Nanobody substitutions against a phage tail assembly protein, candidate by candidate

The target is a phage tail assembly protein from Piscirickettsiaceae; the sequence may be a single domain of it.
Target sequence: MAKADERMKNVVLPTPQKIGGEKVESITLRKPFSGELRGLSVLDVVKMQVDTLATLMPRITTPSITPEEFATLEPENLAELSMEIAGFFTGEKSRKT
Starting nanobody, the first template: QVQLVESGGGLVQAGGSLRLSCAASGRTLSILVMGWFRQAPGKEREFVAAIVWTDGKTYYADSVKGRFTISRDNAKNTVYLQMNSLKPEDTAVYYCAADDYLGYDLTEDNFAYWGQGTQVTVSS

Modelled complex:
């Protein structure tokens, strides 16, 4: 039986942005385990609270979005990434489109 | 949005080797995972192998481990399946598949985009 050991989603950014010294057009999100949520409220993640996302995103993005880069995310990129992160909390079957 | 075209299928004798290719085109920026499935006559389509774009991590069905190798060429948006030590049981139509999501279960439900398939026939 073939199984992956992580769940991930690739997010195409509405506006390409410089992350890690390179202009990137997509960011890969990893579904966080409970250890990565330590110190955070799950409800605040689901409600897309910006301070909560600023702490979580470096932990689960590839390339990693640093706190400094988070502070300068274009609003449309933040919104798209935030929506997909919140989606990790709604069950796997409803995520396919 | 994403088109997948397989090539490299054919007739080969048991113990032989064959390399399949799958070229992706269209909205390929969205792809996170690509892989191969196969379907023998009268059987359900089954997972063979997958590769993750971001880190190159690979996954294989138990029936092909040690004999098949999946790889990719990022510049060509192409994945390959090197099939060695082929057996008559490997006879099937091989399908390329792709998706922007990786779930825990590597079943056909994980993949939204599919090629039309290429026939591999292994004679004894």
């Amino acid at each position: 039986m073939a199984k992956a050991d992580e769940r991930m989603k690739n997010v195409v950014l509405p506006t390409p942005q410089k992350i890690g010294g390179e202009k990137v057009e997509s960011i890969t999100l990893r579904k966080p385990f409970s250890g990565e949520l330590r110190g955070l409220s799950v409800l605040d993640v689901v409600k897309m609270q910006v301070d909560t996302l600023a702490t979580l995103m470096p932990r689960i993005t590839t390339p990693s979005i640093t706190p400094e880069e988070f502070a300068t995310l274009e609003p449309e990129n933040l919104a798209e990434l935030s929506m997909e992160i919140a989606g990790f909390f709604t069950g796997e079957k409803s995520r396919k489109t | 949005q994403v088109q997948l075209v397989e090539s490299g299928g054919g007739l080969v004798q048991a113990g032989g080797s064959l390399r399949l290719s799958c070229a992706a085109s269209g909205r390929t920026l969205s792809i996170l995972v690509m892989g191969w499935f196969r379907q023998a006559p009268g059987k359900e389509r089954e997972f063979v192998a997958a590769i993750v774009w971001t880190d190159g991590k690979t996954y294989y069905a138990d029936s092909v481990k040690g004999r098949f190798t999946i790889s990719r060429d990022n510049a060509k948006n192409t994945v390959y399946l090197q099939m060695n030590s082929l057996k008559p049981e490997d006879t099937a139509v091989y399908y390329c598949a792709a998706d922007d999501y990786l779930g825990y279960d590597l079943t056909e439900d994980n993949f939204a985009y599919w090629g039309q398939g290429t026939q591999v026939t292994v004679s004894s």
Every structure here is a computed model and every binding outcome is inferred from such models; nothing was measured.

1. The first candidate combined Y59->M in CDR2 with D100->Y and L102->A in CDR3. In the template, Y59 packed on the target's A4 and hydrogen-bonded to D5. D100 formed a salt bridge with target K9 and a backbone pairing with N10, while L102 packed on A4 and M8 and paired with M8 through its backbone. The candidate was predicted to bind far worse, so the template stayed. The model gave no trustworthy placement for the three new residues. A likely factor is that tyrosine cannot replace the acid facing K9, but the three changes were not separated.

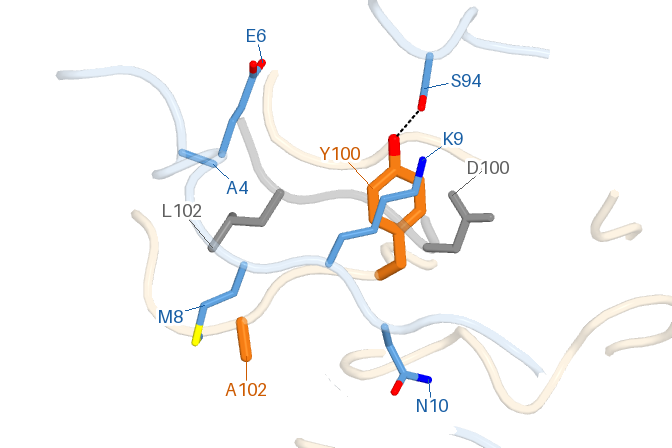
Close-up of D100->Y and L102->A, with the old side chains gray, the new ones orange and target residues including A4, M8, K9 and N10 blue. These views use one predicted model apiece and draw its polar contacts as dashes; the text counts only contacts that most of the models share.

2. Next came L29->Y in CDR1 and Y104->W in CDR3. L29 had hydrogen-bonded to target N10 through its backbone and packed on V12, E25 and S26. Y104 had paired with A4 through its backbone and packed on D5, E6 and R7. Together the substitutions were computed to be unfavorable, and the template was kept. Y29 held the N10 bond and added one to S26, but packed only on E25; W104 kept its backbone pairing but packed only on R7. The bulkier rings probably fitted less well against this surface.

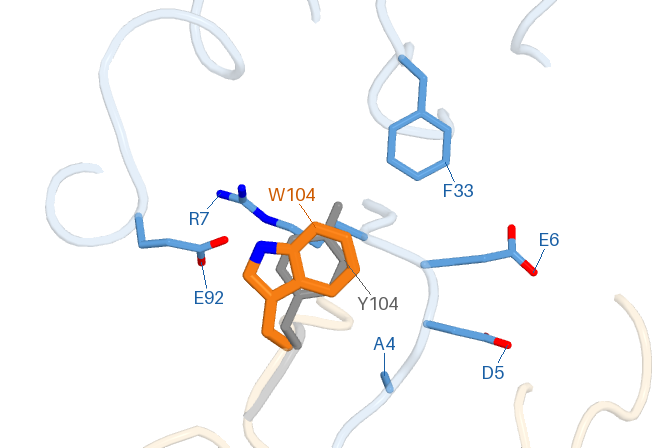
Close-up of Y104->W with target residues A4, D5, E6, R7, F33 and E92.

3. This candidate carried R27->Y in CDR1 and F111->W in CDR3. R27 had only grazed target V12, and F111 had no lasting contact with the target. The pair was predicted to bind worse than the template, which remained in place. Y27 did pack on V12, and W111 just reached R95. Elsewhere, however, the binder's V52 lost its packing on M8, Y59 its hydrogen bond to D5, and D105 its salt bridge with K3. Those losses may outweigh the gain at V12, though the contacts do not show which substitution caused them.

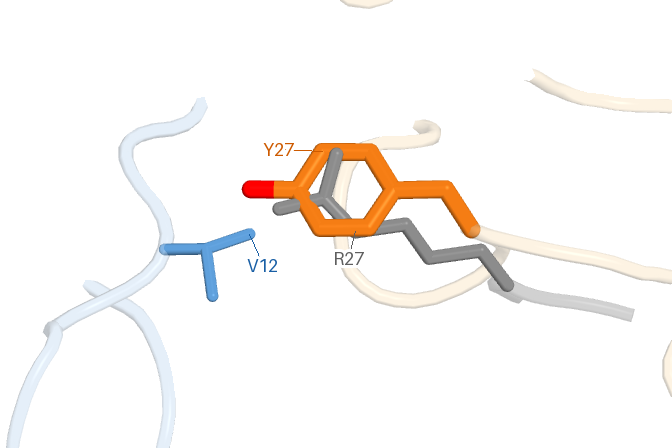
Close-up of R27->Y beside target residue V12.

4. D100->E and D109->Q, both in CDR3, were tried together. D100 held the salt bridge with target K9 and the backbone pairing with N10; D109 had no steady target contact. The outcome was computed to be strongly unfavorable, leaving the template unchanged. Neither new residue had a reliable modelled position. Glutamate keeps the negative charge but is longer than aspartate, so charge alone may not satisfy this spot. D109->Q could also have contributed.

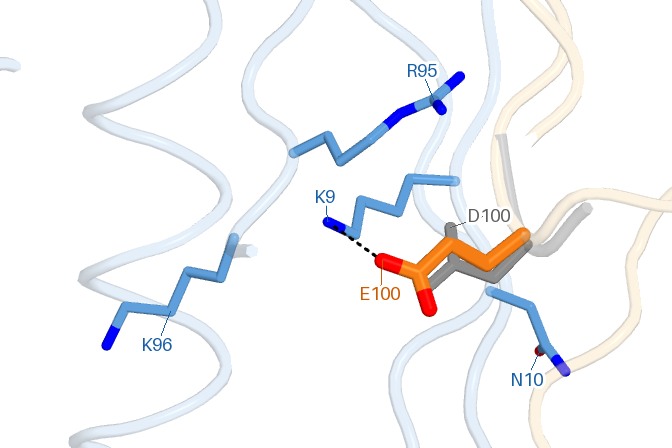
Close-up of D100->E with target residues K9, N10, R95 and K96.

5. L29->Q in CDR1 was paired with L106->E in CDR3. L29 packed on the target's V12, E25 and S26 besides its backbone bond to N10, while L106 packed on A2 and K3 and paired with A2 through its backbone. This candidate was predicted to bind much worse, and it was not carried forward. The predicted interface was too uncertain to assign new contacts. Both substitutions put polar groups where greasy side chains had packed, which is a plausible shared cause.

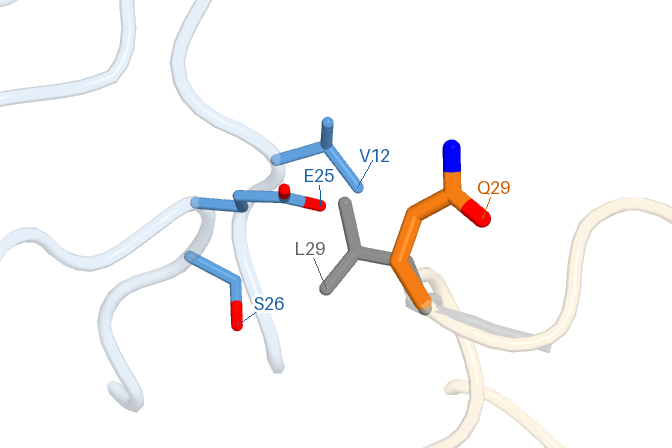
Close-up of L29->Q with target residues V12, E25 and S26.

6. Two CDR3 tyrosines were replaced: Y101->K and Y104->L. Y101 had packed on target K9 and E92 and hydrogen-bonded to E92; Y104 had packed on D5, E6 and R7 and paired with A4 through its backbone. By prediction the result was far worse binding, so the template held. No dependable new contacts could be read from the model. K101 would bring a positive charge near target K9, which may be one problem; the effect of L104 cannot be separated from it.

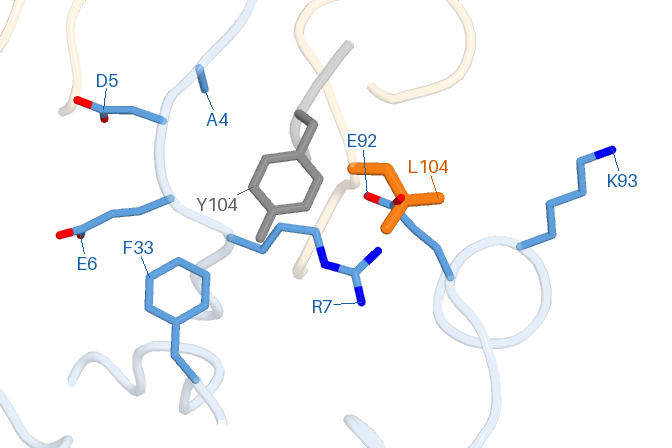
Close-up of Y104->L, laid onto the earlier design's pose, with target residues including A4, D5, E6 and R7.

7. Three conservative CDR1 substitutions followed: L29->I, I31->V and L32->I. L29 had its N10 backbone bond and packing on V12, E25 and S26; I31 barely reached N10; L32 packed on target M8 and K9. The set was computed to be unfavorable, and the template was retained. I29 kept the backbone bond but packed only on E25, V31 had no lasting contact, and I32 packed on M8, K9 and N10. Side-chain shape probably matters here, since greasiness was preserved throughout.

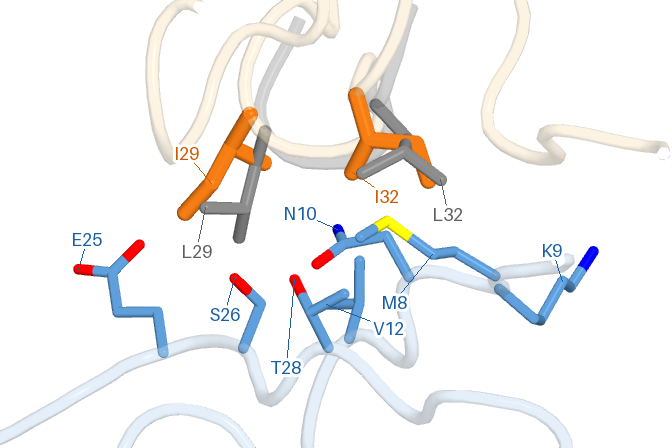
Close-up of L29->I and L32->I with target residues including M8, K9, N10, V12 and E25.

8. This candidate joined L29->P and L32->G in CDR1 to L102->M in CDR3. The three leucines had packed on V12, E25 and S26, on M8 and K9, and on A4 and M8 of the target, respectively. L29 and L102 also made backbone bonds, to N10 and M8. The combination was predicted to bind far worse and was dropped. The model did not settle on a credible arrangement. Glycine offers no side chain to cover M8 and K9, a likely contributor among three untested individually.

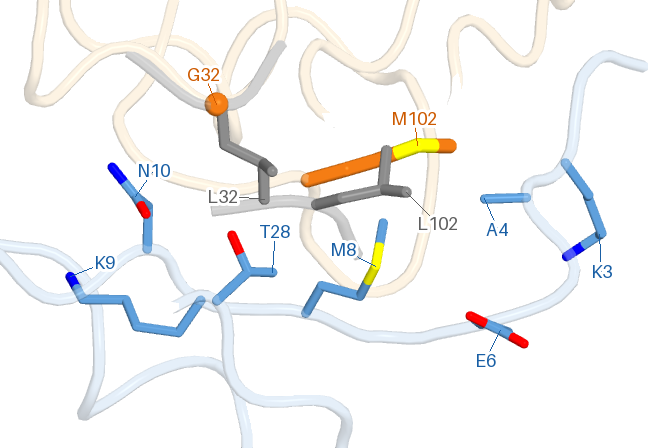
Close-up of L32->G and L102->M, laid onto the earlier design's pose, with target residues including A4, M8, K9 and N10.

9. T54->L in CDR2 accompanied Y101->K in CDR3. T54 had packed on the target's T28, and Y101 on K9 and E92, with a hydrogen bond to E92. Much weaker binding than the template's was predicted, and the template did not change. Again, no new contacts could be assigned with confidence. Like charges on K101 and target K9 offer one possible reason, but L54 was present too.

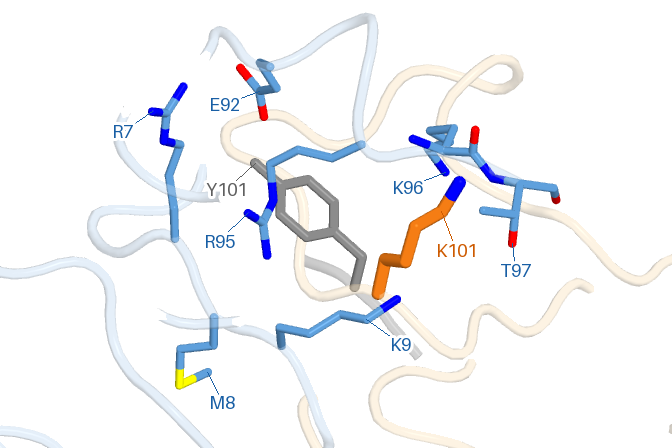
Close-up of Y101->K, laid onto the earlier design's pose, with target residues including K9, E92 and R95.

10. L29->I in CDR1 was combined with L102->P and L106->M in CDR3. L29 contacted target N10, V12, E25 and S26; L102 packed on A4 and M8, and L106 on A2 and K3, both also using their backbones to pair with the target. The trio was computed to be highly unfavorable, so it was set aside. Its modelled contacts were not reliable. Proline lacks the backbone N-H of other residues, making it a doubtful choice where L102 relied on backbone pairing.

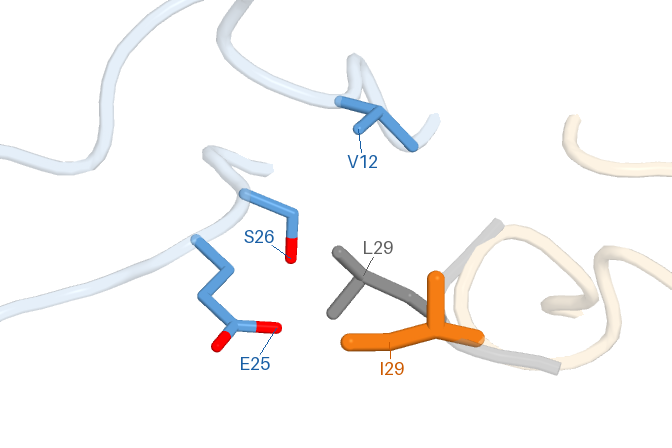
Close-up of L29->I with target residues V12, E25 and S26.

11. L29->R in CDR1, W53->R in CDR2 and Y101->A in CDR3 were introduced together. L29 had bonded to N10 through its backbone and packed on target V12, E25 and S26. W53 had no steady contact, while Y101 touched K9 and E92. The candidate was predicted to bind better and became the new template. R29 kept the N10 bond and added a salt bridge with E25, R53 hydrogen-bonded to N10, and A101 still packed on K9. Opposite charges at R29 and E25 are a sensible partial explanation, though the gain belongs to the set.

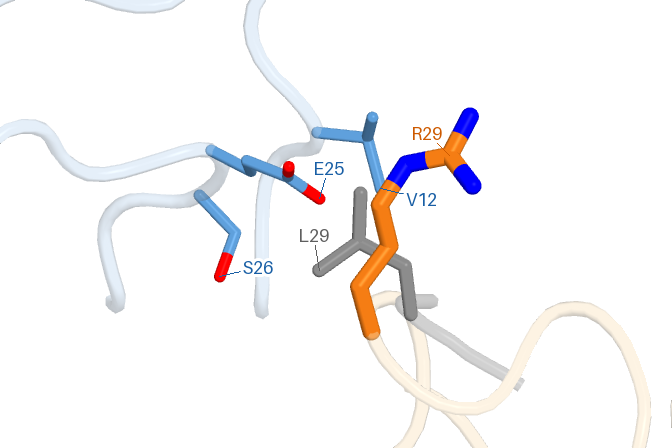
Close-up of L29->R with target residues V12, E25 and S26.

12. On that template, T54->I in CDR2 was joined with L106->F in CDR3. T54 packed on target T28 and T62, and L106 on A2 and K3. The pair was computed to be favorable, and it was carried forward. I54 added packing on M8, while F106 extended to A4. The binder's Y59 gained packing on K3 but lost its hydrogen bond to D5. Larger greasy side chains probably covered more of the target, with credit shared between them.

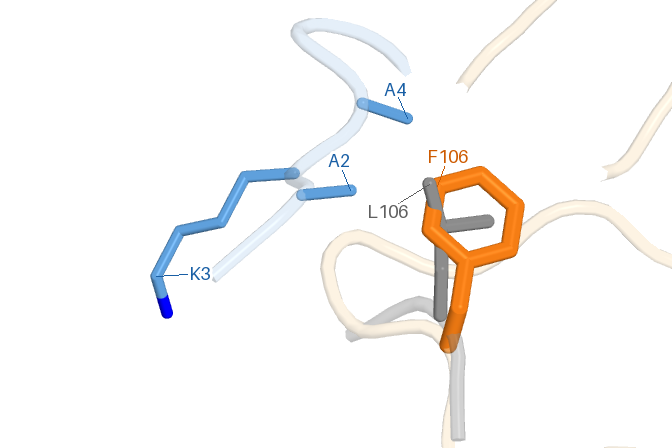
Close-up of L106->F with target residues A2, K3 and A4.

13. L32->A in CDR1 and D100->R in CDR3 were tested next. In the current template, L32 packed on target M8 and T28, and D100 kept its salt bridge with K9 and backbone pairing with N10. Binding was predicted to be far worse, and the template stood. No placement of either residue was dependable. R100 would set a positive charge against K9, and A32 would cover less surface; either or both could be responsible.

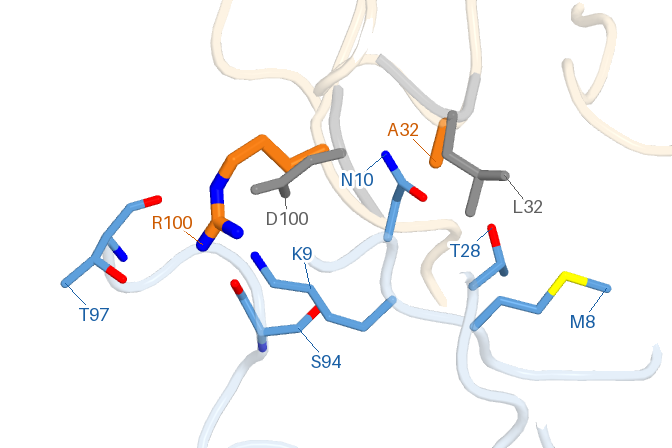
Close-up of L32->A and D100->R, laid onto the earlier design's pose, with target residues including M8, K9, N10 and T28.

14. Here R27->F in CDR1 came with G103->Y in CDR3. R27 had no steady contact, and G103 only brushed the target's A4, E6 and R7. This candidate was predicted to bind better, replacing the template. F27 packed on V12, and Y103 packed on R7, S94 and R95; the binder's Y104 lost its packing on D5. Two aromatic rings probably added useful contact area where there had been little, but their shares are unknown.

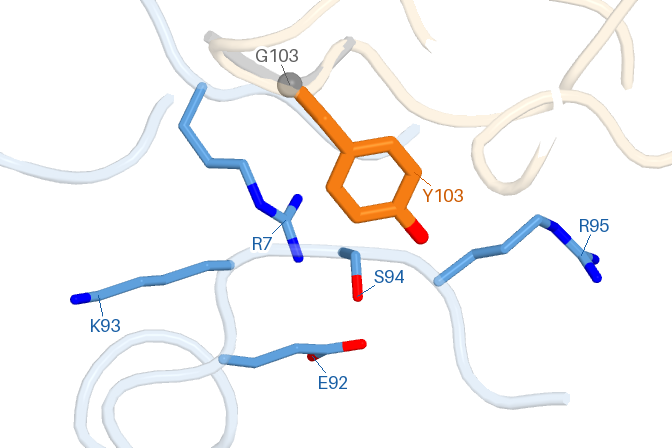
Close-up of G103->Y with target residues R7, E92, K93, S94 and R95.

15. Two CDR3 positions changed again: Y103->K and F106->L. Y103 packed on target R7, S94 and R95, and F106 on A2, K3 and A4. The new pair was computed to be markedly unfavorable and was not adopted. The model left their contacts unresolved. K103 would put a positive charge beside R7 and R95, a likely source of repulsion, although F106->L was not tested apart from it.

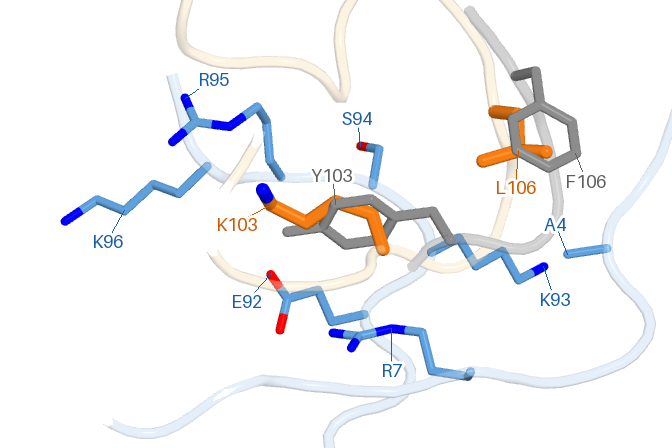
Close-up of Y103->K and F106->L, laid onto the earlier design's pose, with target residues including A4, R7, S94 and R95.

16. R29->H in CDR1 was combined with A101->G in CDR3. R29 had a backbone bond to N10 and a salt bridge with target E25, on which it also packed; A101 packed on K9. Much worse binding was predicted, so the template remained. H29 made no lasting target contact, and G101 merely skimmed M8. Histidine is shorter than arginine and often uncharged, so it is a weaker partner for E25, but glycine may also have mattered.

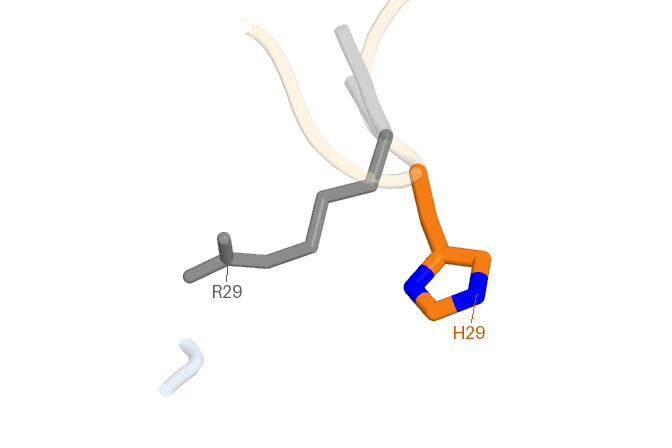
Close-up of R29->H, with the old binder laid onto the new pose and no target residue near enough to be drawn.

17. This candidate held S30->I and L32->M in CDR1 and F106->A in CDR3. S30 bonded to target N10 through its backbone, L32 packed on M8 and T28, and F106 on A2, K3 and A4. The set was predicted to bind far worse and went no further. Its new contacts could not be trusted. Alanine is much smaller than phenylalanine and would leave A2, K3 and A4 less covered, one probable factor among the three.

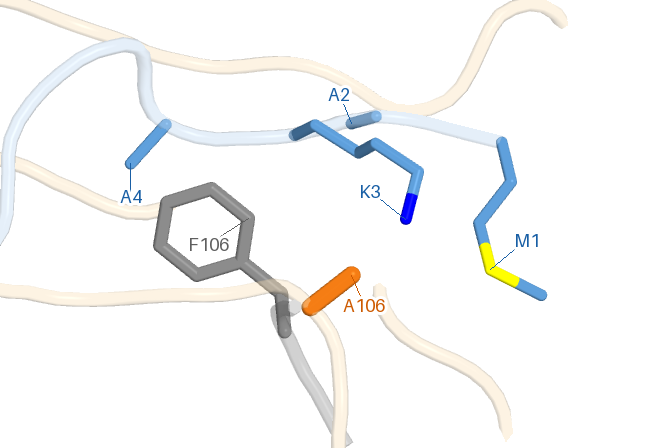
Close-up of F106->A, laid onto the earlier design's pose, with target residues M1, A2, K3 and A4.

18. S30->N in CDR1 was tried with I54->P in CDR2. S30 made its backbone bond to N10, and I54 packed on the target's M8, T28 and T62. The pair was computed to be unfavorable, so the template was kept. N30 retained the backbone bond and added packing on V12, but P54 touched only T28. The binder's L32 swapped T28 for K9, and Y59 lost K3. Reduced greasy contact around residue 54 is the likeliest reason, without being proven by this pair.

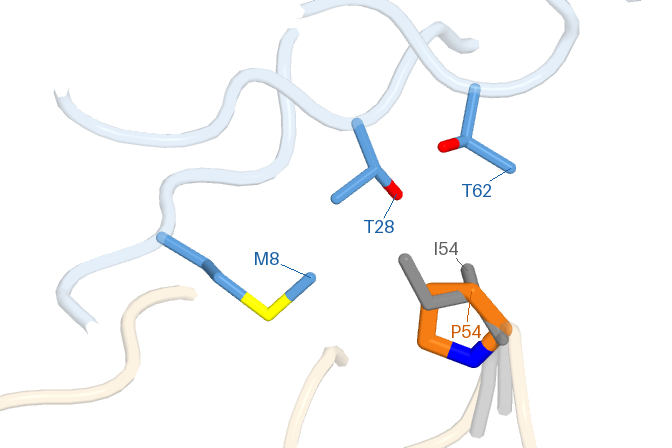
Close-up of I54->P with target residues M8, T28 and T62.

The overall best was therefore the candidate from paragraph 14, which carries R27->F, L29->R, W53->R, T54->I, Y101->A, G103->Y and L106->F. It was predicted to bind far better than the starting nanobody.
Final design: QVQLVESGGGLVQAGGSLRLSCAASGFTRSILVMGWFRQAPGKEREFVAAIVRIDGKTYYADSVKGRFTISRDNAKNTVYLQMNSLKPEDTAVYYCAADDALYYDFTEDNFAYWGQGTQVTVSS

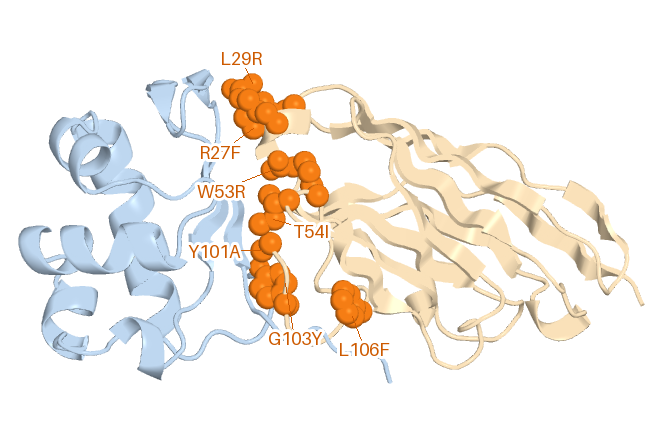
The whole final complex, with the target pale blue, the binder pale orange and the side chains that differ from the start shown as orange spheres.

What does this target want from a binder? The predictions favor a CDR3 that pairs with the target's backbone through D100, L102 and Y104. At D100, tyrosine, glutamate and arginine all appeared in much poorer candidates, so a short acid facing target K9 looks safest. L102 and L32 also look best left as leucine: every replacement tried fell in a worse candidate, though never alone.

Position 106 favors a large greasy side chain over A2, K3 and A4, with phenylalanine in the best design; glutamate and alanine came with large losses. Position 54 favors isoleucine against M8, T28 and T62, while leucine and proline came in poorer combinations. Aromatics suit 103, near R7, S94 and R95, where lysine is best avoided. At 27, phenylalanine reached V12 in a better candidate, but tyrosine did so in a worse one, so that contact alone is no guarantee.

Arginine at 29 suits E25, and arginine at 53 can reach N10. At 101, alanine is favored over lysine, which would sit near K9; glycine's effect is unclear because H29 accompanied it. Binder residues K57, D99 and D105 form modelled salt bridges with D5, R95 and K3, and are sensible to keep, though none was varied. The broad pattern is acids toward the target's lysines and arginines, arginine toward E25, and greasy bulk over A2, A4 and M8. Since every candidate combined substitutions, single changes would be the natural next test.